Designing a minibinder against a Clostridium LTD domain-containing protein

The target is an LTD domain-containing protein from Clostridium, and the sequence used here may be a single domain of it. The site of interest spans several strands and their neighboring loops, with a mix of aromatic, aliphatic and polar side chains.

Target sequence: MSTNVKIAFINNNIKERNGELHLNDEWIRIENVSNRRINMFGWELWHWKPSKQYSLIYRFPKRIDNLFWTLDPGEIIILFTGYGSNKFIEETSDHKSEFHFYCGKNSFIWNNAGDIACLFDTESMTSTLAVP

Starting minibinder, 74 residues: MKPEFDAEYVVRLMRESADDPEKVERVAREVSEKYGVNFKMDYAYPGTLLGYYRDPDGELVMVGAVPPSLYKNR

Folding the sequences together gives this model.
């Protein structure tokens, strides 16, 4: 497997807020760990269950707000489970520059330990991470 | 003429090869030739072997998986 873009973290320890669970408190972090600018158009994130069920979770777009995007060295993606508007967020003291994308799901994705997140480029699987 | 892709057969080949990366490479080539697809297998952490290919429309077809419990018994 090539190690240019990696699934770095699955945030799935979701706590209630005001008696409710919020879908966008679940997210995954994906990082460009290479020294190259990466065009991720058409890359896909899949969810694999031990029961041999696979589902496409997200396909990365060509553009954000009609602007071409790439993942530059050291930049990150936060992929939220719920709904929202794709955006780029400039680096702060607390966070590297990051892209926000939204799966648009109506239920949690990463809540069963032992499931696997699988990231594919346009050819092959490039990174995996087991759901804690 | 290439036969219709037989997922059960291919999963059996995957299972038989999962403990040996050289066999995995051979199975990938043999399945690819037999069915006229670019069949690939990769290990997902912590050791599950996943098999897949892209169909003519570019969509991923996830063929099957071999978890480590089926080949890492020692």
């Amino acid at each position: 497997m090539s190690t240019n873009v990696k699934i770095a973290f699955i945030n799935n320890n979701i706590k209630e807020r005001n008696g409710e669970l919020h879908l966008n408190d679940e997210w995954i972090r994906i990082e460009n760990v290479s020294n190259r600018r990466i065009n991720m158009f058409g890359w896909e994130l899949w969810h694999w269950k031990p029961s041999k069920q696979y589902s496409l979770i997200y396909r990365f777009p060509k553009r954000i707000d009609n602007l071409f995007w790439t993942l530059d060295p050291g930049e990150i993606i936060i992929l939220f489970t719920g709904y929202g508007s794709n955006k780029f967020i400039e680096e702060t003291s607390d966070h590297k520059s990051e892209f926000h994308f939204y799966c648009g799901k109506n239920s949690f994705i990463w809540n069963n330990a032992g499931d696997i997140a699988c990231l594919f480029d346009t050819e092959s699987m490039t990174s995996t991470l087991a759901v804690p | 003429m290439k036969p219709e892709f037989d997922a059960e057969y291919v999963v059996r080949l995957m299972r038989e090869s999962a403990d040996d990366p050289e066999k995995v490479e051979r199975v990938a080539r043999e399945v690819s030739e037999k069915y006229g697809v670019n069949f690939k297998m990769d290990y997902a952490y912590p050791g599950t072997l996943l098999g897949y290919y892209r169909d003519p429309d570019g969509e991923l077809v996830m063929v099957g998986a071999v978890p480590p419990s089926l080949y890492k018994n020692r």

Every structure and every effect on binding described here is computed, not measured. Each mutant is made from the parent, meaning the best design so far, and is compared with it. The first parent is the starting design, which the calculation cannot place on the target with confidence.

1. What does Y52->V do in the binder's second strand, where the tyrosine has no established target contacts? Result: The mutant is disfavored by the calculation, and the parent stays. Its placement remains uncertain. Valine generally suits strands but lacks tyrosine's ring and hydroxyl, so one of those may matter here.

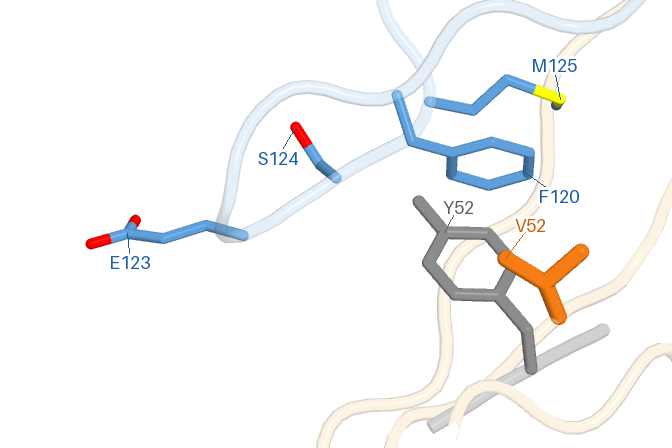
Binder replacement Y52->V, with the old side chain in gray, the new one in orange, and target residues F120, E123, S124 and M125 in blue. Throughout, dashed lines are the polar contacts of just the one model drawn; the text goes by what most predictions agree on, which may be fewer bonds.

2. Binder L50, also in the second strand, has no assignable partners. How does L50->K fare? Result: It is predicted to bind worse and is dropped. No reliable binding mode emerges. Lysine puts a charge in place of a branched hydrocarbon, which would be costly if this position needs to be buried.

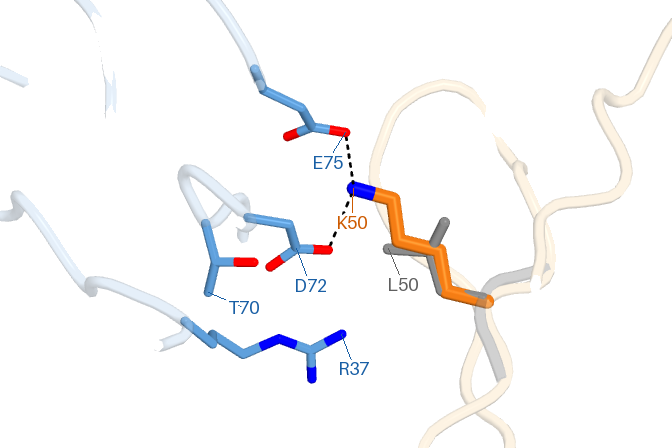
L50->K, with the old binder overlaid on the new pose, beside target R37, T70, D72 and E75.

3. In the binder's first strand, the contacts of A44 are undetermined. What follows from A44->R? Result: The calculation disfavors it, leaving the parent unchanged. A long, charged side chain may fit poorly where a methyl group was, but the complex is too uncertain to show this.

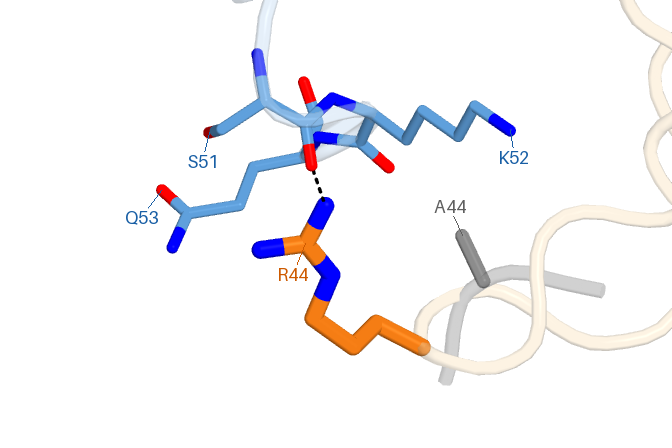
A44->R and target S51, K52 and Q53, with the old binder superimposed on the new pose.

4. What is the effect of A65->I in the binder's third strand, where the alanine has no defined partner? Result: Predicted binding is about the same, and the parent is kept. The extra hydrophobic bulk seems tolerated, though it does not settle the binder on the target.

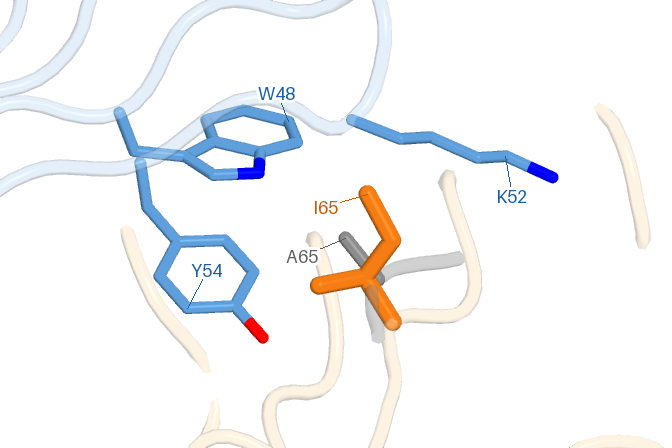
A65->I shown with target W48, K52 and Y54.

5. Binder L60 lies in the third strand, its target neighbors unknown. How does L60->H compare with the parent? Result: This mutant is predicted to bind worse and is set aside. Its position on the target is unresolved. Histidine is more polar than leucine, so the loss may reflect a preference for a hydrophobic side chain.

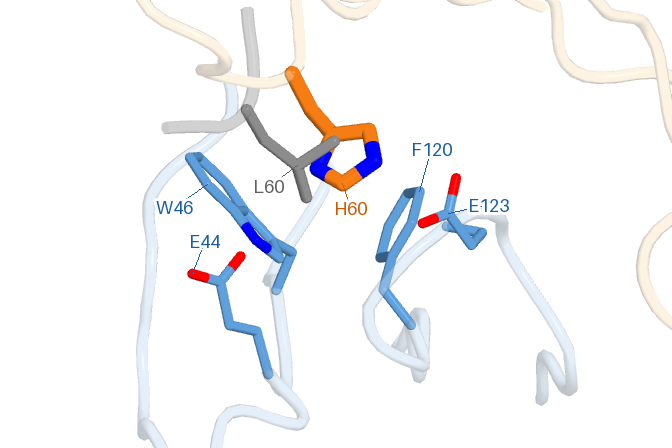
L60->H shown with target E44, W46, F120 and E123.

6. What happens with A44->Y, which puts a ring on the binder's first strand where alanine has no reliable contacts? Result: The replacement is disfavored by the calculation, so alanine stays. There is again no dependable pose. Arginine and tyrosine differ in chemistry but are both large, which suggests that room is limited here.

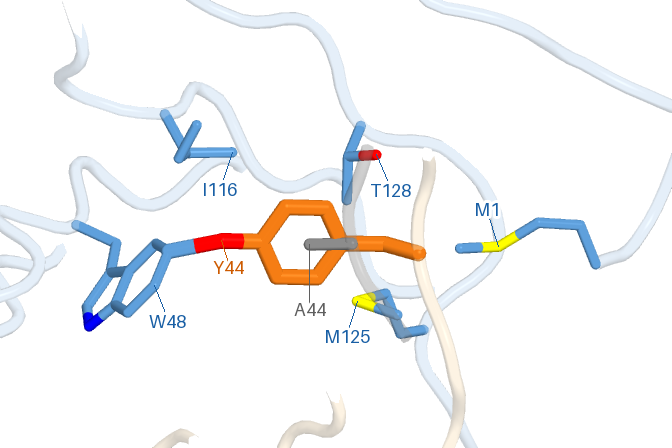
A44->Y shown with target M1, W48, I116, M125 and T128.

7. The partners of binder Y52 in the second strand are still undefined. What does Y52->S do? Result: Worse binding is predicted, and the tyrosine is retained. The mutant cannot be placed reliably either. Serine offers a hydroxyl on a much shorter side chain, so, taken with valine, it points to the ring or its reach as the useful feature.

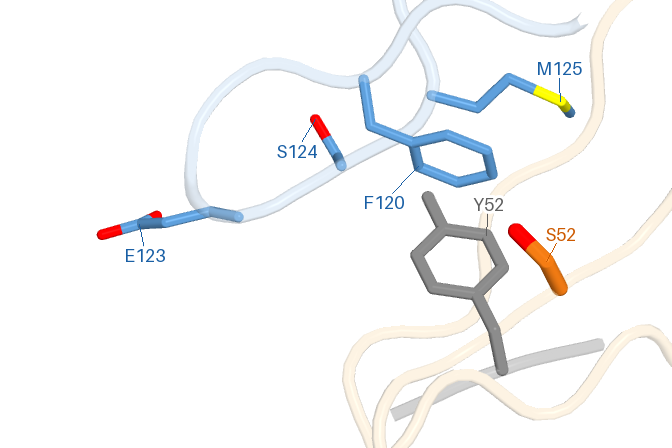
Y52->S shown with target F120, E123, S124 and M125.

8. Binder D42, in the first strand, has no known contacts. How does D42->E, which lengthens it by a methylene, fare? Result: The calculation disfavors the mutant, and it is not kept. The charge is unchanged, so length or flexibility may be responsible, although the uncertain complex offers no contacts to confirm this.

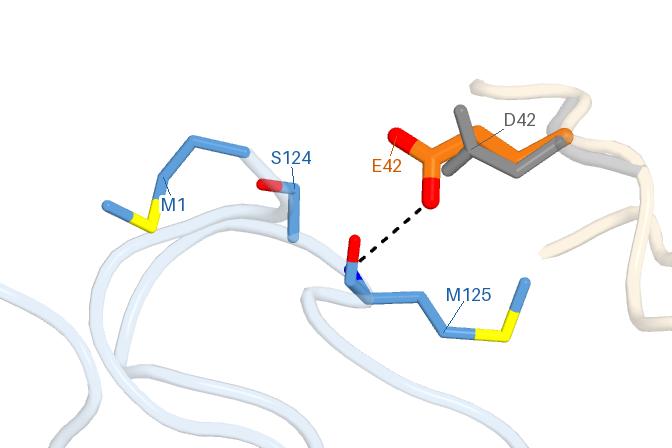
D42->E shown with target M1, S124 and M125.

9. What comes of Y52->R in the binder's second strand, where the tyrosine's contacts remain unassigned? Result: It is predicted to bind worse, and the parent stands. The binding mode is still unclear. Arginine has ample reach, so size alone apparently cannot substitute for an uncharged aromatic ring.

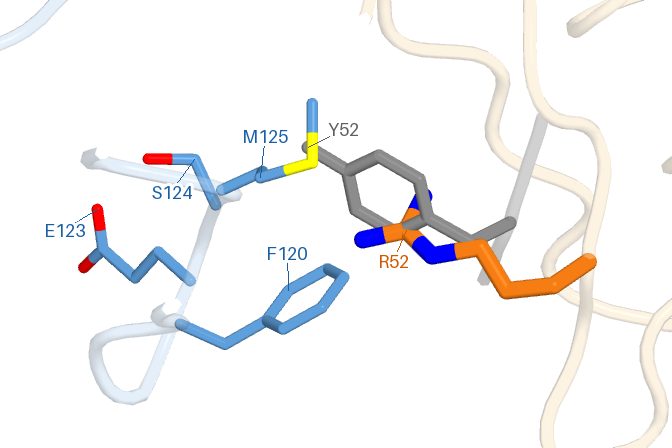
Y52->R shown with target F120, E123, S124 and M125.

10. D42->N neutralizes a first-strand binder residue with no established partners while roughly preserving its shape. What is the effect? Result: The calculation is essentially indifferent, and aspartate stays. The binder still lacks a settled position. Set beside the glutamate mutant, this suggests that length matters more than charge here.

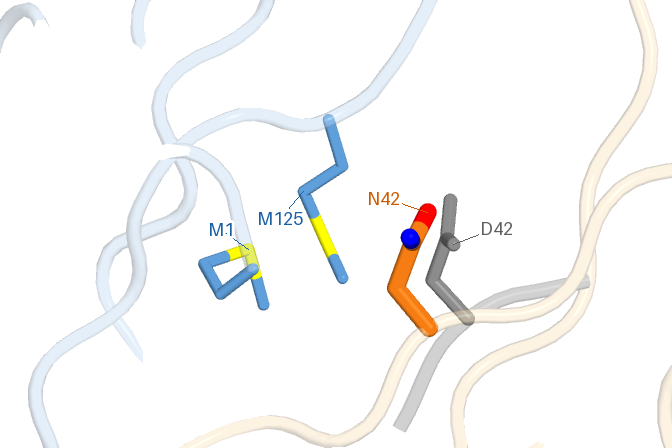
D42->N shown with target M1 and M125.

11. No target contacts can be assigned to binder K40 in the first strand. What does K40->H change? Result: Predicted binding hardly moves, so the parent is retained. The pose remains doubtful, and no contacts explain why the two side chains do equally well.

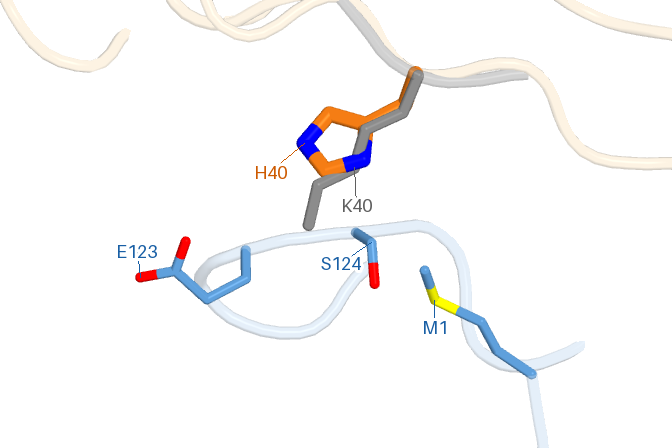
K40->H shown with target M1, E123 and S124.

12. Binder M62 sits in the third strand, with undetermined partners. How does M62->P fare? Result: It is favored by the calculation and becomes the parent. The binder now takes a confident position, with P62 resting against target W46, W48 and Y54. Proline's compact ring often stacks well on aromatic faces, and its restricted backbone may also hold the strand in a suitable shape. Either effect could outweigh its usual cost in a strand.

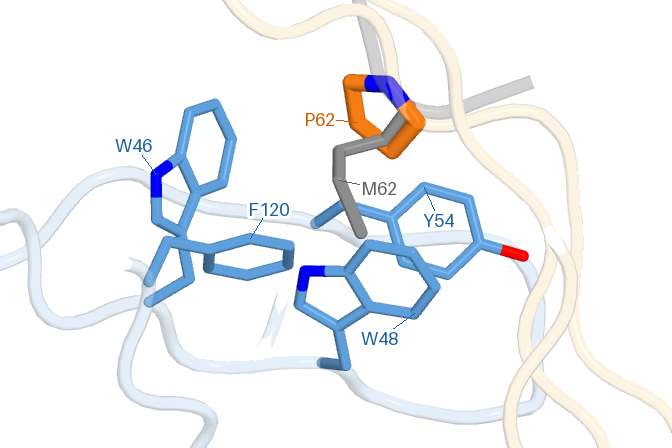
M62->P shown with target W46, W48, Y54 and F120.

13. In a binder loop, Y45 only grazes target T128 and A130. What does Y45->D do? Result: The mutant is predicted to bind better, and D45 is carried forward along with P62. The new residue makes a backbone hydrogen bond to target T128. Shedding a bulky, little-used ring probably lets the loop approach in a better geometry, and the contact does not show that the negative charge itself helps.

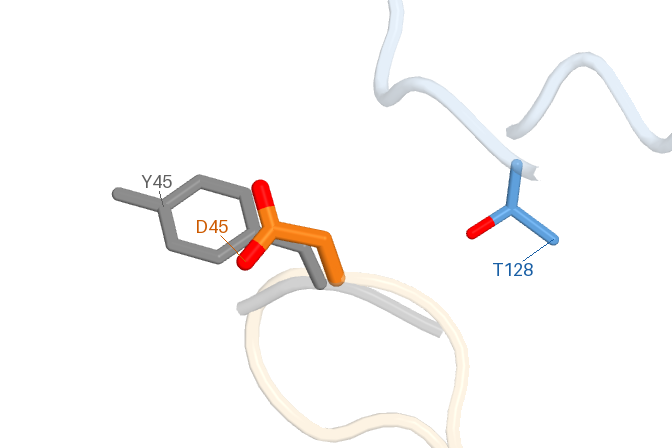
Y45->D shown with target T128.

14. Binder L50, in the second strand, lies against target W48 and M125. What follows from L50->A? Result: The calculation strongly disfavors it, and leucine is kept. The binder can no longer be placed with confidence. Alanine is presumably too short to reach the tryptophan and methionine, leaving a gap in the hydrophobic part of the interface.

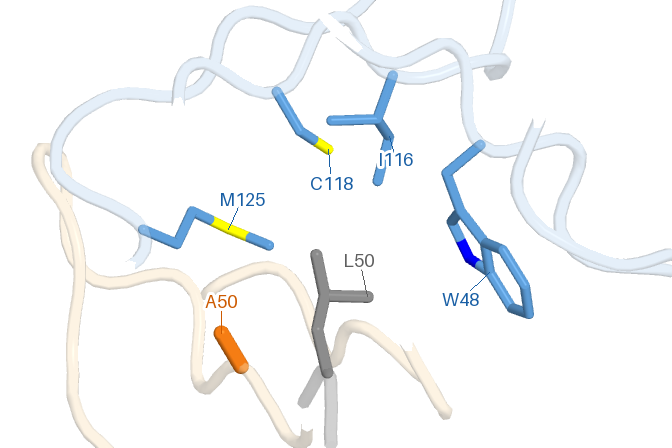
L50->A shown with target W48, I116, C118 and M125.

15. Binder loop residue P46 makes only slight contact with target A130. How does P46->N compare with the parent? Result: It is predicted to bind far better and becomes the parent, retaining D45 and P62. N46 now sits against target A130, while binder D45 gains a further hydrogen bond to target T128 and contact with L129. Releasing proline's backbone constraint likely lets the loop settle along this target strand, so part of the benefit may come through the neighboring residue.

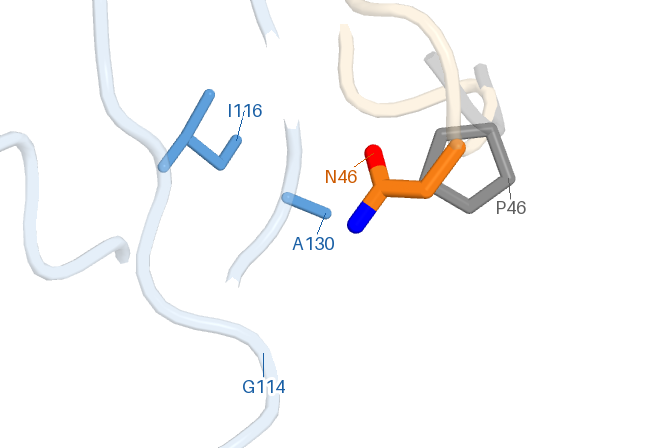
P46->N shown with target G114, I116 and A130.

16. From the second strand, binder Y52 nestles among target W48, F120, S124 and M125 and hydrogen bonds to the M125 backbone. What is the effect of Y52->E? Result: Much worse binding is predicted, so the parent stays. The well-defined pose is lost. Glutamate can neither supply the aromatic surface nor ordinarily donate a hydrogen bond, and it brings a charge to a largely nonpolar patch. Loss of the ring would also account for the valine, serine and arginine mutants.

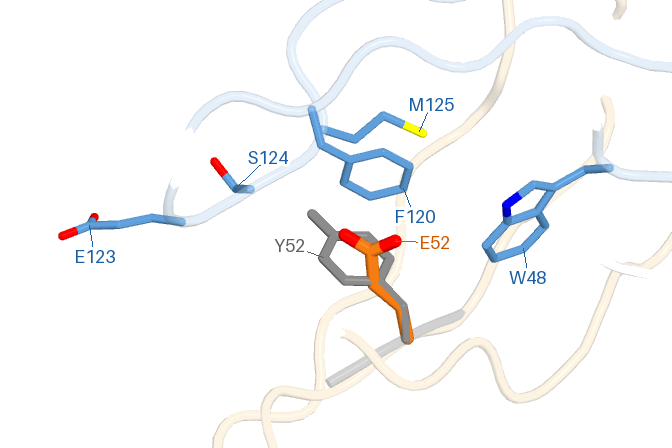
Y52->E, with the mutant overlaid on the parent's pose, beside target W48, F120, E123, S124 and M125.

17. What does L50->R do in the binder's second strand, where leucine meets target W48 and M125? Result: The mutant is heavily disfavored by the calculation and is discarded. Its placement becomes uncertain. Although arginine can stack on tryptophan, burying its charge here is probably too costly. Together with lysine and alanine, it suggests that this position needs both bulk and nonpolar character.

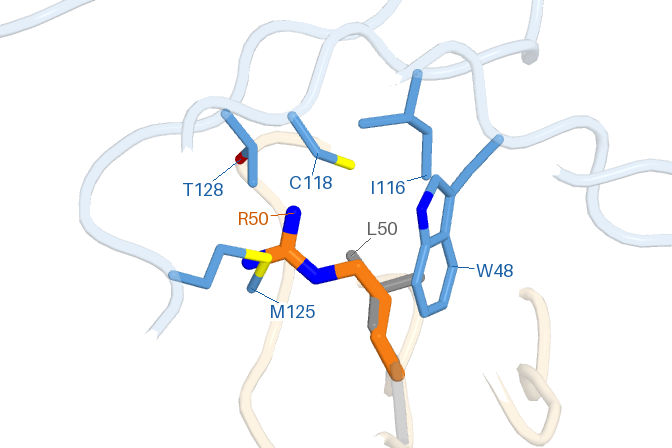
L50->R and target W48, I116, C118, M125 and T128, with the mutant superimposed on the parent's pose.

18. Binder A65, in the third strand, touches target P50 and forms a backbone hydrogen bond to target Y54. How does A65->V fare? Result: The calculation finds little difference, and alanine remains. Valine contacts target W48, P50 and Y54, but the hydrogen bond is no longer seen. Added packing may offset the lost bond, and the similarly neutral isoleucine mutant also suggests that bulk brings no net gain here.

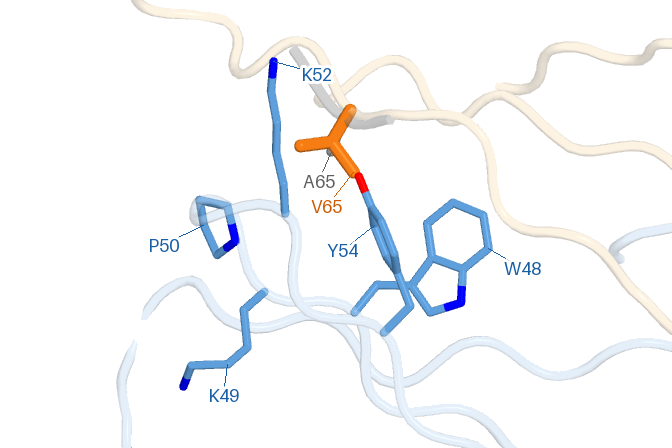
A65->V shown with target W48, K49, P50, K52 and Y54.

19. Binder L60 leans on target W46 and F120 from the third strand. What comes of L60->T? Result: It is predicted to bind far worse, and the parent is kept. Threonine still touches both rings and adds a hydrogen bond to target E44. Elsewhere, binder K40 gains a hydrogen bond to the target E123 backbone, while binder D42 loses contact with target M125. The new polar bonds apparently do not repay the loss of leucine's larger hydrophobic surface, a reading that also fits the histidine mutant.

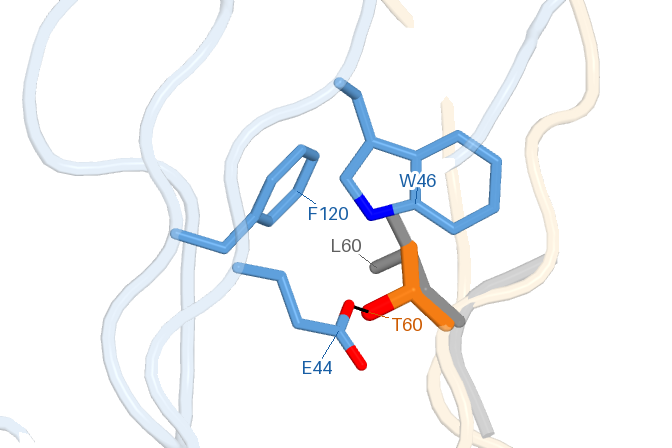
L60->T shown with target E44, W46 and F120.

The best design overall is Y45->D/P46->N/M62->P, which has a confidently modelled interface and is predicted to bind far better than the starting design.

Final sequence: MKPEFDAEYVVRLMRESADDPEKVERVAREVSEKYGVNFKMDYADNGTLLGYYRDPDGELVPVGAVPPSLYKNR

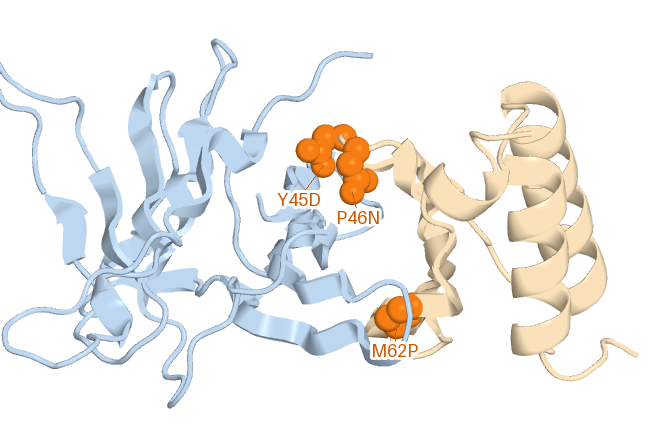
The whole final complex, with the target in pale blue, the binder in pale orange, and the side chains that differ from the start as orange spheres.

For this target, the predictions favor a binder whose strands cover the patch formed by target W46, W48, Y54, F120 and M125 with nonpolar and aromatic side chains. On the binder, that means leucine at 50 and 60, tyrosine at 52 for its ring and its hydrogen bond to the target backbone, and proline at 62 against the aromatic cluster. They also favor a binder loop that lies along target T128, L129 and A130, achieved here with the small polar residues D45 and N46. Proline's value thus depends on its setting: the calculation favors adding it at binder position 62 and replacing it at 46.

Around this core, binder R54 hydrogen bonds to the backbone of target D121, T122 and E123, and binder E59 forms a salt bridge with target R59 while lying near the like-charged target E44. Binder T48 and P67 touch target I116 and P50, respectively. No mutant tests these binder residues, so their importance is unknown.

The predictions argue against shrinking or charging binder L50 and Y52, making L60 polar even when it gains a hydrogen bond, and lengthening D42. They also disfavor large side chains at binder A44, which fits against target I116 and T128. Extra hydrophobic bulk at binder A65 is tolerated without predicted benefit, as are K40->H and D42->N, though those two are tested only in a design with no settled pose.